The target is a DUF3211 domain-containing protein from the archaeal family Sulfolobaceae. Its binding site is a largely hydrophobic surface where a strand and its adjoining loop lie beside a helix.

Target sequence: MLVEKDVRISHEWNAIIEILSDPYFTLPRLFPPIKKVNRNGESFECEGKFVGMRFTMRGNIYRSTDLITFIFSLRAGGGLGNGKLMINSESEVLKLIFSYEGWMNRFSKTFFMSKWFDNFAKNLNEEIRLERIRRKI

Starting 72-residue minibinder: MIKEAVKKFTPEEKEIFEEFLRDNNLEDYKDLEEEEAAARIFNAGEKVSDEKMEKVLGKLMTLLAKLEEAEQ

Predicted starting complex, target first:
């Protein structure tokens, strides 16, 4: 699948890159089935449950001047998956670009992805504001 | 969780779901562990058109997701 979402943002990129490149912040907020995140440097692992089925993820985080990329593999009892989330800065707009193939691709695309991305985008400015206060940035 | 979600179906939605279960020999899903039941039901659902998948499993998927969010 491929999902694209634009978000008008009221925060500066230095704050955005610091907060949104953090898998503890971004991944469970964008993907509610992700229940636990562990980070080690530029690597991360997740555990989650999707409609009654457990899964794990393993991935890496890449950052450049105007781009954050999460790349991951997913393992569940019923199969494997691969995904990539890109967060690109373009003026006062963040572009969210997500690609995924494998386990539960059709179900997540058909029933959840649009809603997950819409909810994440709707709440993002306020969630970043609160996180900036918490981090004093 | 599946049983709890199905309680919220209309009679028509239940009949559609039960026909799907019969066609896939999953009528006894209530006797399975929840994760195994979900895996078998959704694996069978992968084999149908998007329209049929939505018609048969759409409400189930939405209700299961809500129940899992409430567990947190």
């Amino acid at each position: 699948m491929l999902v694209e979402k634009d978000v008008r943002i009221s925060h500066e990129w230095n704050a955005i890159i610091e907060i949104l490149s953090d898998p503890y912040f971004t991944l469970p907020r964008l993907f509610p089935p992700i229940k636990k995140v562990n980070r080690n440097g530029e690597s991360f692992e997740c555990e989650g449950k999707f409609v009654g089925m457990r899964f794990t993820m393993r991935g890496n985080i890449y950052r450049s001047t105007d781009l954050i990329t999460f790349i991951f593999s997913l393992r569940a009892g019923g199969g494997l998956g691969n995904g990539k989330l890109m967060i690109n800065s373009e003026s006062e707009v963040l572009k969210l670009i997500f690609s995924y193939e494998g386990w539960m691709n059709r179900f997540s695309k058909t029933f959840f992805m649009s809603k997950w991305f819409d909810n994440f985008a709707k709440n993002l400015n306020e969630e970043i504001r609160l996180e900036r206060i918490r981090r004093k940035i | 969780m599946i049983k709890e979600a199905v309680k919220k179906f209309t009679p028509e939605e239940k009949e559609i779901f039960e026909e799907f279960l019969r066609d896939n020999n999953l009528e006894d899903y209530k006797d399975l562990e929840e994760e195994e039941a979900a895996a078998r039901i959704f694996n069978a659902g992968e084999k149908v058109s998007d329209e049929k998948m939505e018609k048969v499993l759409g409400k189930l998927m939405t209700l299961l997701a809500k129940l899992e969010e409430a567990e947190q």

The target offered Val51, Met53 and Arg54 on the strand side, and Met104, Arg106, Phe107, Phe111 and Phe112 on the helix side. The binder covered them with helices 3 and 4 and the connecting loop. Each variant was made from the parent, the best design so far, and every mutated residue belongs to the binder. All structures and binding effects here are computed and would need confirming by experiment.

The first variant combined Glu35→Ile, Glu54→Asp and Leu57→Arg. Glu35, in helix 3, had touched target Met53 and held target Arg54 by a salt bridge and a hydrogen bond to its backbone. In helix 4, Glu54 and Leu57 had rested on target Phe111 and Phe107, respectively. Predicted affinity fell far below the parent's, and no reliable complex emerged. Losing a charge pair or burying an arginine could each have been responsible.

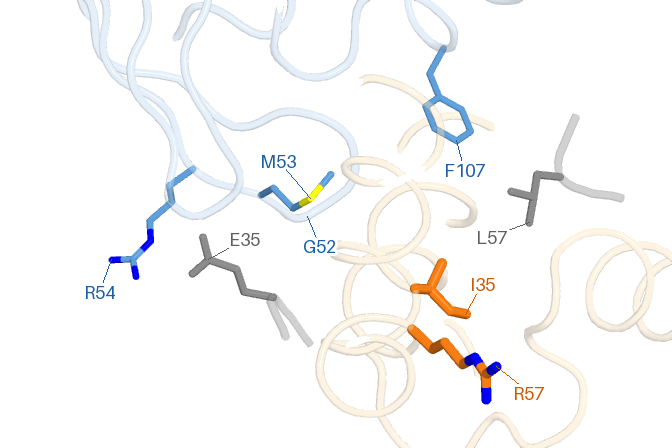
Glu35→Ile and Leu57→Arg overlaid on the parent's pose, with old side chains gray, new ones orange, and target Gly52, Met53, Arg54 and Phe107 blue. These views use one predicted model apiece and draw its polar contacts as dashes; the discussion ignores those that don't recur across predictions.

Glu35→Ile next came with Asp50→His and Leu64→Val. Asp50, in the loop, had paired with target Arg106, and Leu64, in helix 4, had touched target Val51. Modelled binding was judged far worse, again without a trustworthy placement. The shared mutation cast suspicion on Ile35, though neither variant isolated it.

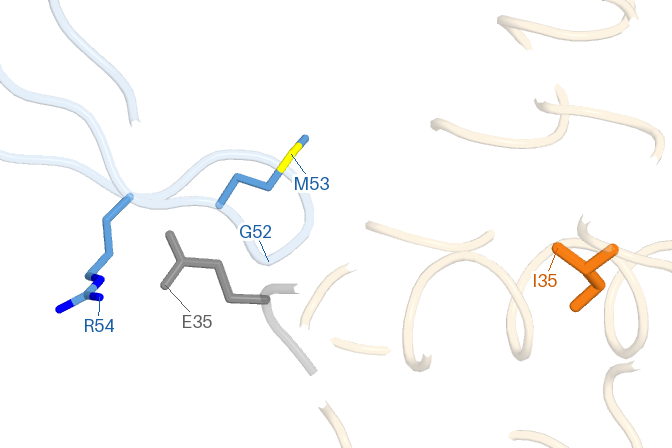
Glu35→Ile overlaid on the parent's pose, beside target Gly52, Met53 and Arg54.

Leu64→Phe alone enlarged that partner of target Val51. The binder was predicted to underperform the parent. The ring still met Val51, but binder Glu54 left target Phe111, suggesting that the extra bulk disturbed the seating of helix 4.

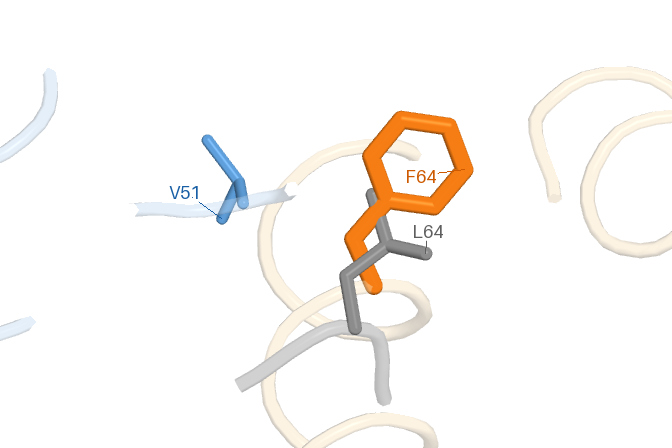
Leu64→Phe beside target Val51.

Lys3→Glu reversed a charge in helix 1, at a position with no lasting target contact. Carrying it, the binder was expected to attach more firmly, and this variant became the parent. Glu3 also stayed off the target, but binder Glu46 gained packing against target Met104 and Arg106 and a hydrogen bond to the latter's backbone. Binder Asp50 and Met53 let go of that arginine. An indirect electrostatic effect is plausible, though no direct contact explains the gain.

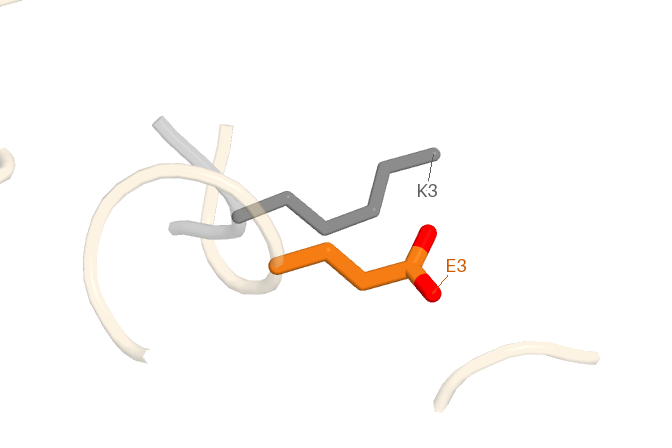
Lys3→Glu, with no target residue near enough to show.

Phe42→Tyr, Gly45→Trp and Gly58→Ile added bulk to helices 3 and 4. Phe42 had lain against target Val51, Met53 and Met104, while Gly45 had grazed target Arg106 and Phe107, and Gly58 target Phe111. The variant performed worse in the prediction. Tyr42 hydrogen-bonded to the target's Val51 backbone, and Trp45 and Ile58 reached target Arg106 and Lys109, respectively. However, binder Glu46 lost its recently gained contacts, which may have been worth more.

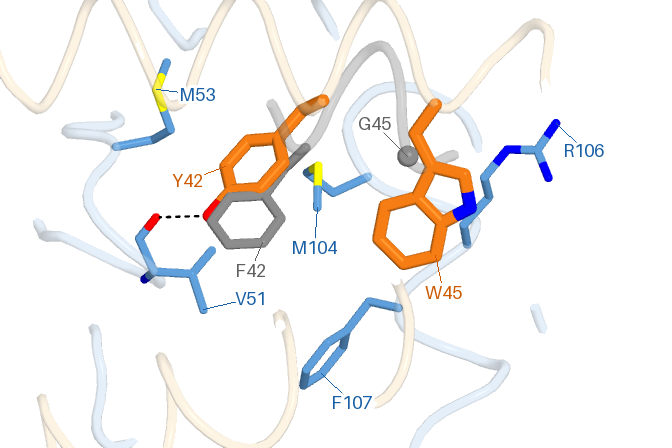
Phe42→Tyr and Gly45→Trp among target Val51, Met53, Met104, Arg106 and Phe107.

Val48→Thr altered a loop residue whose backbone had hydrogen-bonded to target Arg106. Computed affinity stood below the parent's. Thr48 made no persistent contact, and the binder sat differently on the target. Threonine resembles valine in shape, but its hydroxyl may have favored another loop conformation.

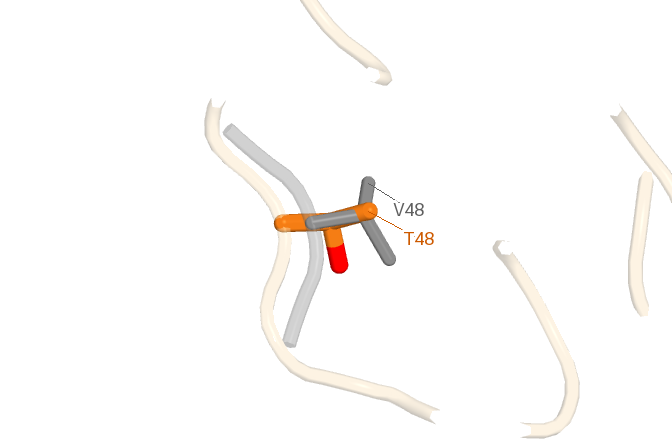
Val48→Thr, with the parent overlaid on the new pose and no target residue within range.

Leu63→Ala shortened a helix 4 residue that had no stable contact with the target. Predicted binding was judged far worse. Ala63 made no such contact either, yet the binder shifted and its Glu46 lost contacts with target Met104 and Arg106. The leucine probably supported the binder's own fold.

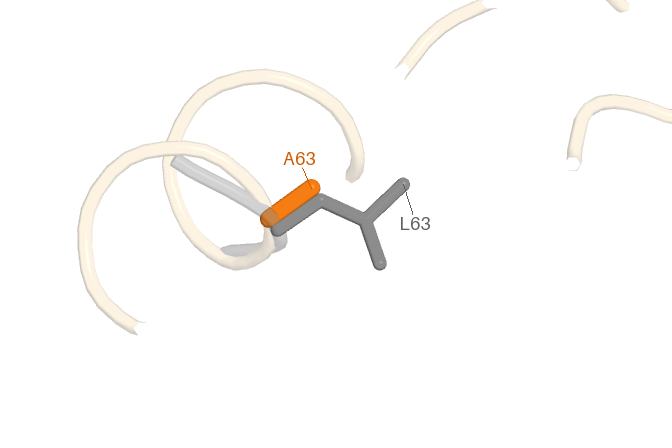
Leu63→Ala, with the parent overlaid on the new pose and no target residue nearby.

Another variant joined Gly45→Lys, Glu54→Val and Leu57→Pro. Gly45 had skimmed target Arg106 and Phe107, Glu54 had paired with that arginine and touched target Phe111, and Leu57 had met target Phe107. The binder underperformed the parent by a wide computed margin and could not be placed reliably. Proline disrupts helical hydrogen bonding and is a natural suspect, although added positive charge near the arginine could also have hurt.

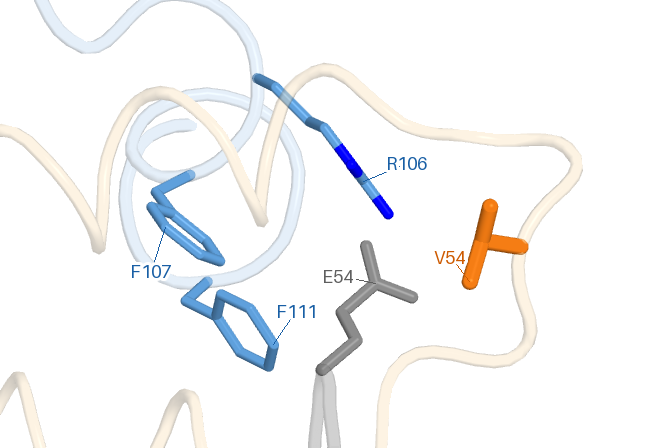
Glu54→Val overlaid on the parent's pose, beside target Arg106, Phe107 and Phe111.

Met61→Thr, Ala65→Leu and Glu68→Met ran along helix 4. Met61 had nestled among target Phe50, Val51, Met104, Phe107 and Phe112. Ala65 had touched target Phe112, and Glu68 had hydrogen-bonded to the target backbone at Val51 and Gly52. This binder was expected to attach less firmly. Leu65 broadened its packing, but Thr61 reached only target Phe50 and Phe107, and Met68 lacked the hydrogen bonds. The added hydrophobic contact apparently did not cover those losses.

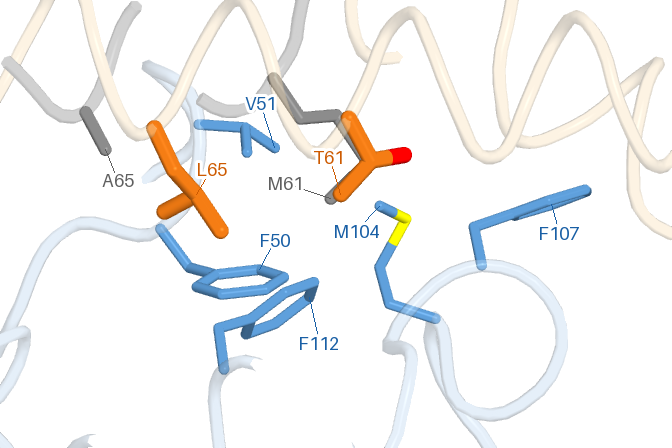
Met61→Thr and Ala65→Leu among target Phe50, Val51, Met104, Phe107 and Phe112.

Lys7→Glu and Ala39→Phe were then combined with Val48→Thr. Lys7, in helix 1, had been clear of the interface, Ala39, in helix 3, had touched target Met53, and Val48 had bonded to target Arg106. Predicted performance was worse than the parent's. The binder adopted another pose, with Phe39 against target Phe111 and Thr48 disengaged. Since Val48→Thr alone had also changed the pose, the new ring need not have been the cause.

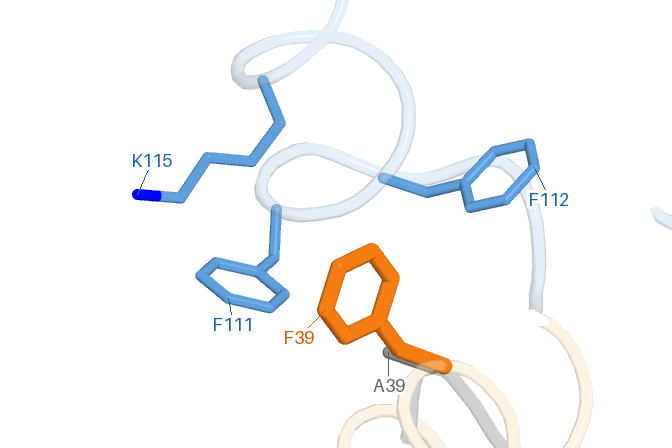
Ala39→Phe near target Phe111, Phe112 and Lys115, with the parent overlaid on the new pose.

Glu54→Lys, Thr62→Ile and Glu69→Ala all lay in helix 4. Glu54 had engaged target Arg106 and Phe111, Thr62 had brushed target Phe112, and Glu69 had no regular partner on the target. Modelled affinity stood below the parent's. Ile62 packed against target Phe111 and Phe112, but Lys54 hardly reached Phe111 and the salt bridge was gone. A positive charge facing the target's arginine was a likely liability.

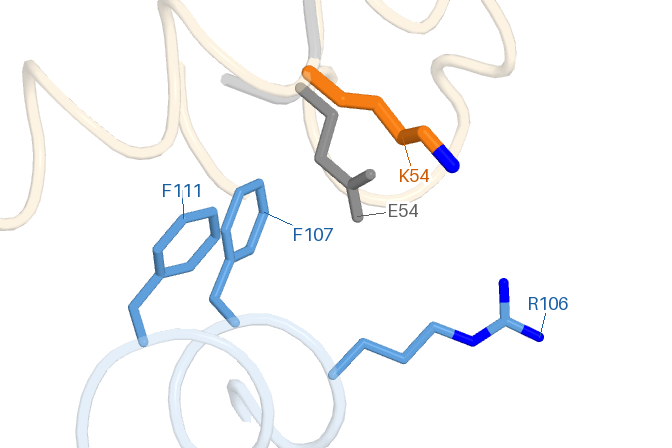
Glu54→Lys beside target Arg106, Phe107 and Phe111.

Glu46→Asp shortened a helix 3 side chain that had lain against target Met104, Arg106 and Phe107 and hydrogen-bonded to the backbone of Arg106 and Phe107. Computed binding was judged worse. Asp46 kept only the bond from its own backbone to target Arg106. With charge unchanged, glutamate's reach seems to have been what mattered.

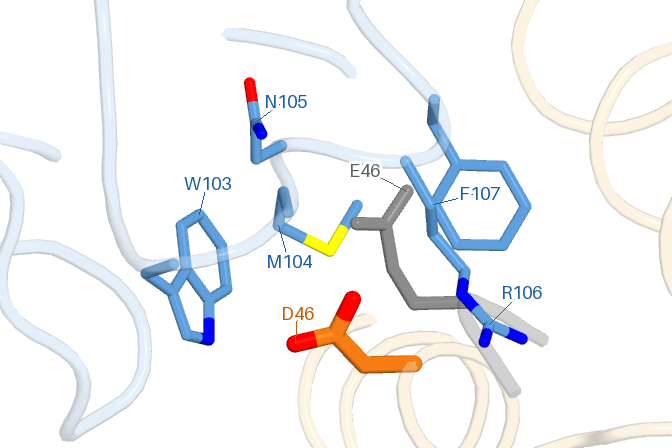
Glu46→Asp beside target Trp103, Met104, Asn105, Arg106 and Phe107.

Lys7→Glu was next assessed alone, at its position away from the interface. The binder was predicted to perform like the parent, which was retained. Glu7 found no target partner, although binder Gln72 gained a hydrogen bond to target Lys35. Negative charge on helix 1 thus appeared not to help everywhere.

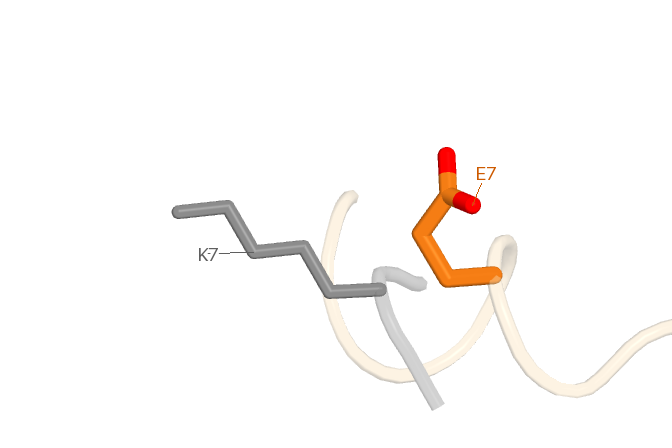
Lys7→Glu, with no target residue close enough to draw.

Asn43→Gln lengthened a helix 3 residue that had lightly touched target Gly78 and Trp103. The binder was expected to attach far less firmly. It took a different pose, with Gln43 just reaching target Phe111. The position may have had little spare room, but such faint contacts do not explain so large a loss.

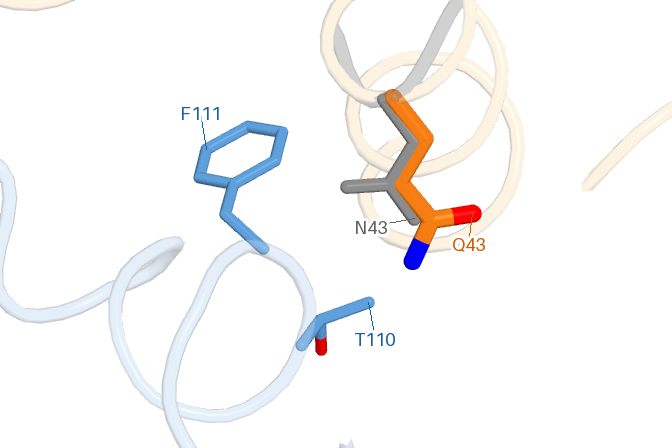
Asn43→Gln near target Thr110 and Phe111, with the parent overlaid on the new pose.

Glu35→Leu, Leu64→Gly and Ala65→Gly replaced partners of target Arg54, Val51 and Phe112, respectively. The variant performed far worse in the prediction and gave no dependable complex. Adjacent glycines could have loosened helix 4. Still, every variant lacking Glu35 had ended this way, hinting that its polar contacts served as an anchor.

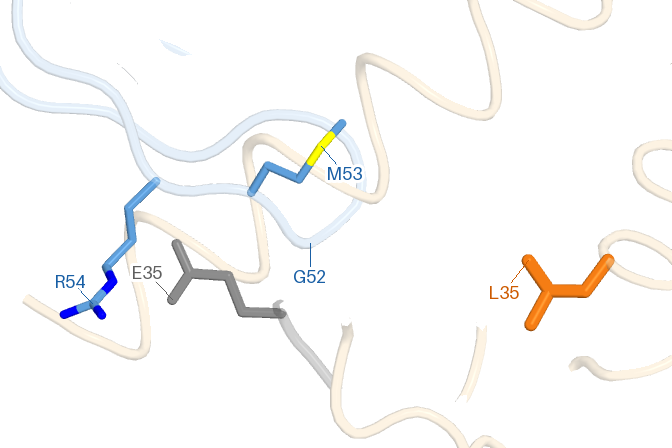
Glu35→Leu overlaid on the parent's pose, beside target Gly52, Met53 and Arg54.

Met61→Phe put a ring where methionine had spanned target Phe50, Val51, Met104, Phe107 and Phe112. Predicted affinity dropped below the parent's. Phe61 touched only target Val51 and Phe107, and binder Phe42 lost its hold on Val51. Since threonine had also reached less of this patch, a long, flexible chain probably fitted it best.

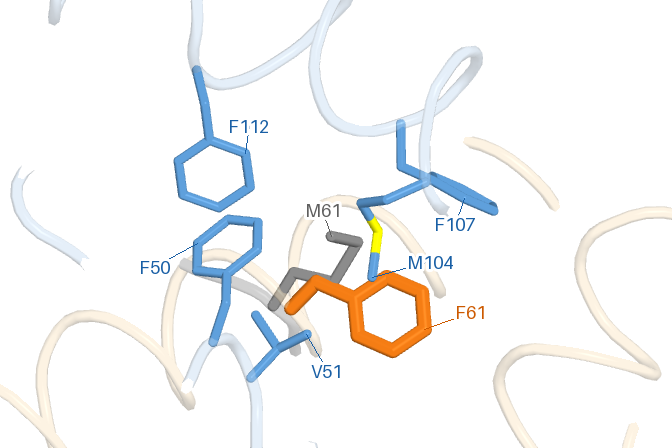
Met61→Phe among target Phe50, Val51, Met104, Phe107 and Phe112.

Ala38→Ser, Glu54→Phe and Leu57→Ile came together. Ala38, in helix 3, had rested on target Met53, Glu54 had engaged target Arg106 and Phe111, and Leu57 had touched target Phe107. Modelled binding was judged far better, and this variant became the parent. Phe54 packed against target Arg106, Phe107, Thr110 and Phe111, Ile57 stayed on Phe107, and Ser38 only grazed target Val51 and Met53. Binder Asn43 gained a hydrogen bond to target Trp103, and binder Thr62 settled against target Phe111 and Phe112. An aromatic ring suits both phenylalanine neighbors and arginine's flat, charged group, so Phe54 plausibly repaid the lost salt bridge, though no mutation here was tested alone.

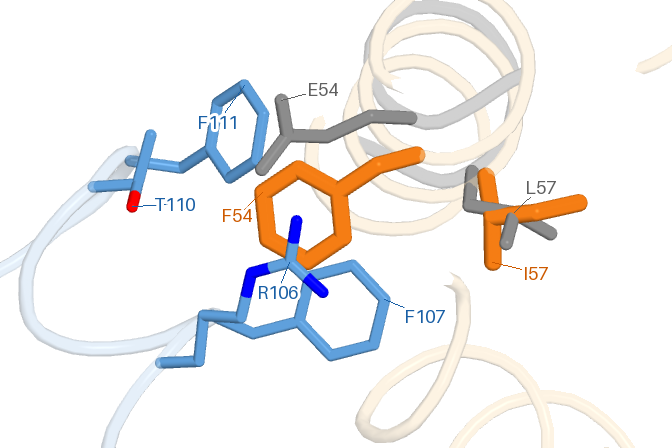
Glu54→Phe and Leu57→Ile beside target Arg106, Phe107, Thr110 and Phe111.

That variant was the best overall. It carried Lys3→Glu, Ala38→Ser, Glu54→Phe and Leu57→Ile, and was predicted to bind far better than the starting design.

Final sequence: MIEEAVKKFTPEEKEIFEEFLRDNNLEDYKDLEEEEASARIFNAGEKVSDEKMFKVIGKLMTLLAKLEEAEQ

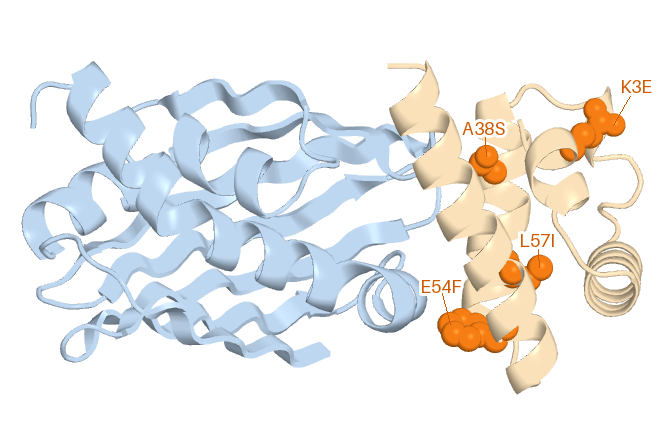
The final complex, with the target pale blue, the binder pale orange and side chains that differ from the start as orange spheres.

Against this target, the predictions favored a hydrophobic center with polar anchors around it. The center comprised aromatic rings at binder positions 42 and 54, aliphatic chains at 57 and 64, and a flexible methionine at 61, together covering target Val51, Met53, Met104 and the nearby phenylalanines. Around it, binder Glu35 paired with target Arg54, Glu68 bonded to the target's Gly52 backbone, and a full-length glutamate at 46 reached the target backbone from Asn105 to Phe107. Binder Glu51 and the backbone of Val48 held target Arg106.

The predictions also favored glutamate at binder position 3 and keeping Asn43, Val48 and Leu63. They disfavored phenylalanine at 61 or 64 and aspartate at 46. On the less certain evidence of combined mutations, they also argued against hydrophobic replacements for Glu35, bulk at 45, positive charge at 54 or 57, and new prolines or glycines in helix 4.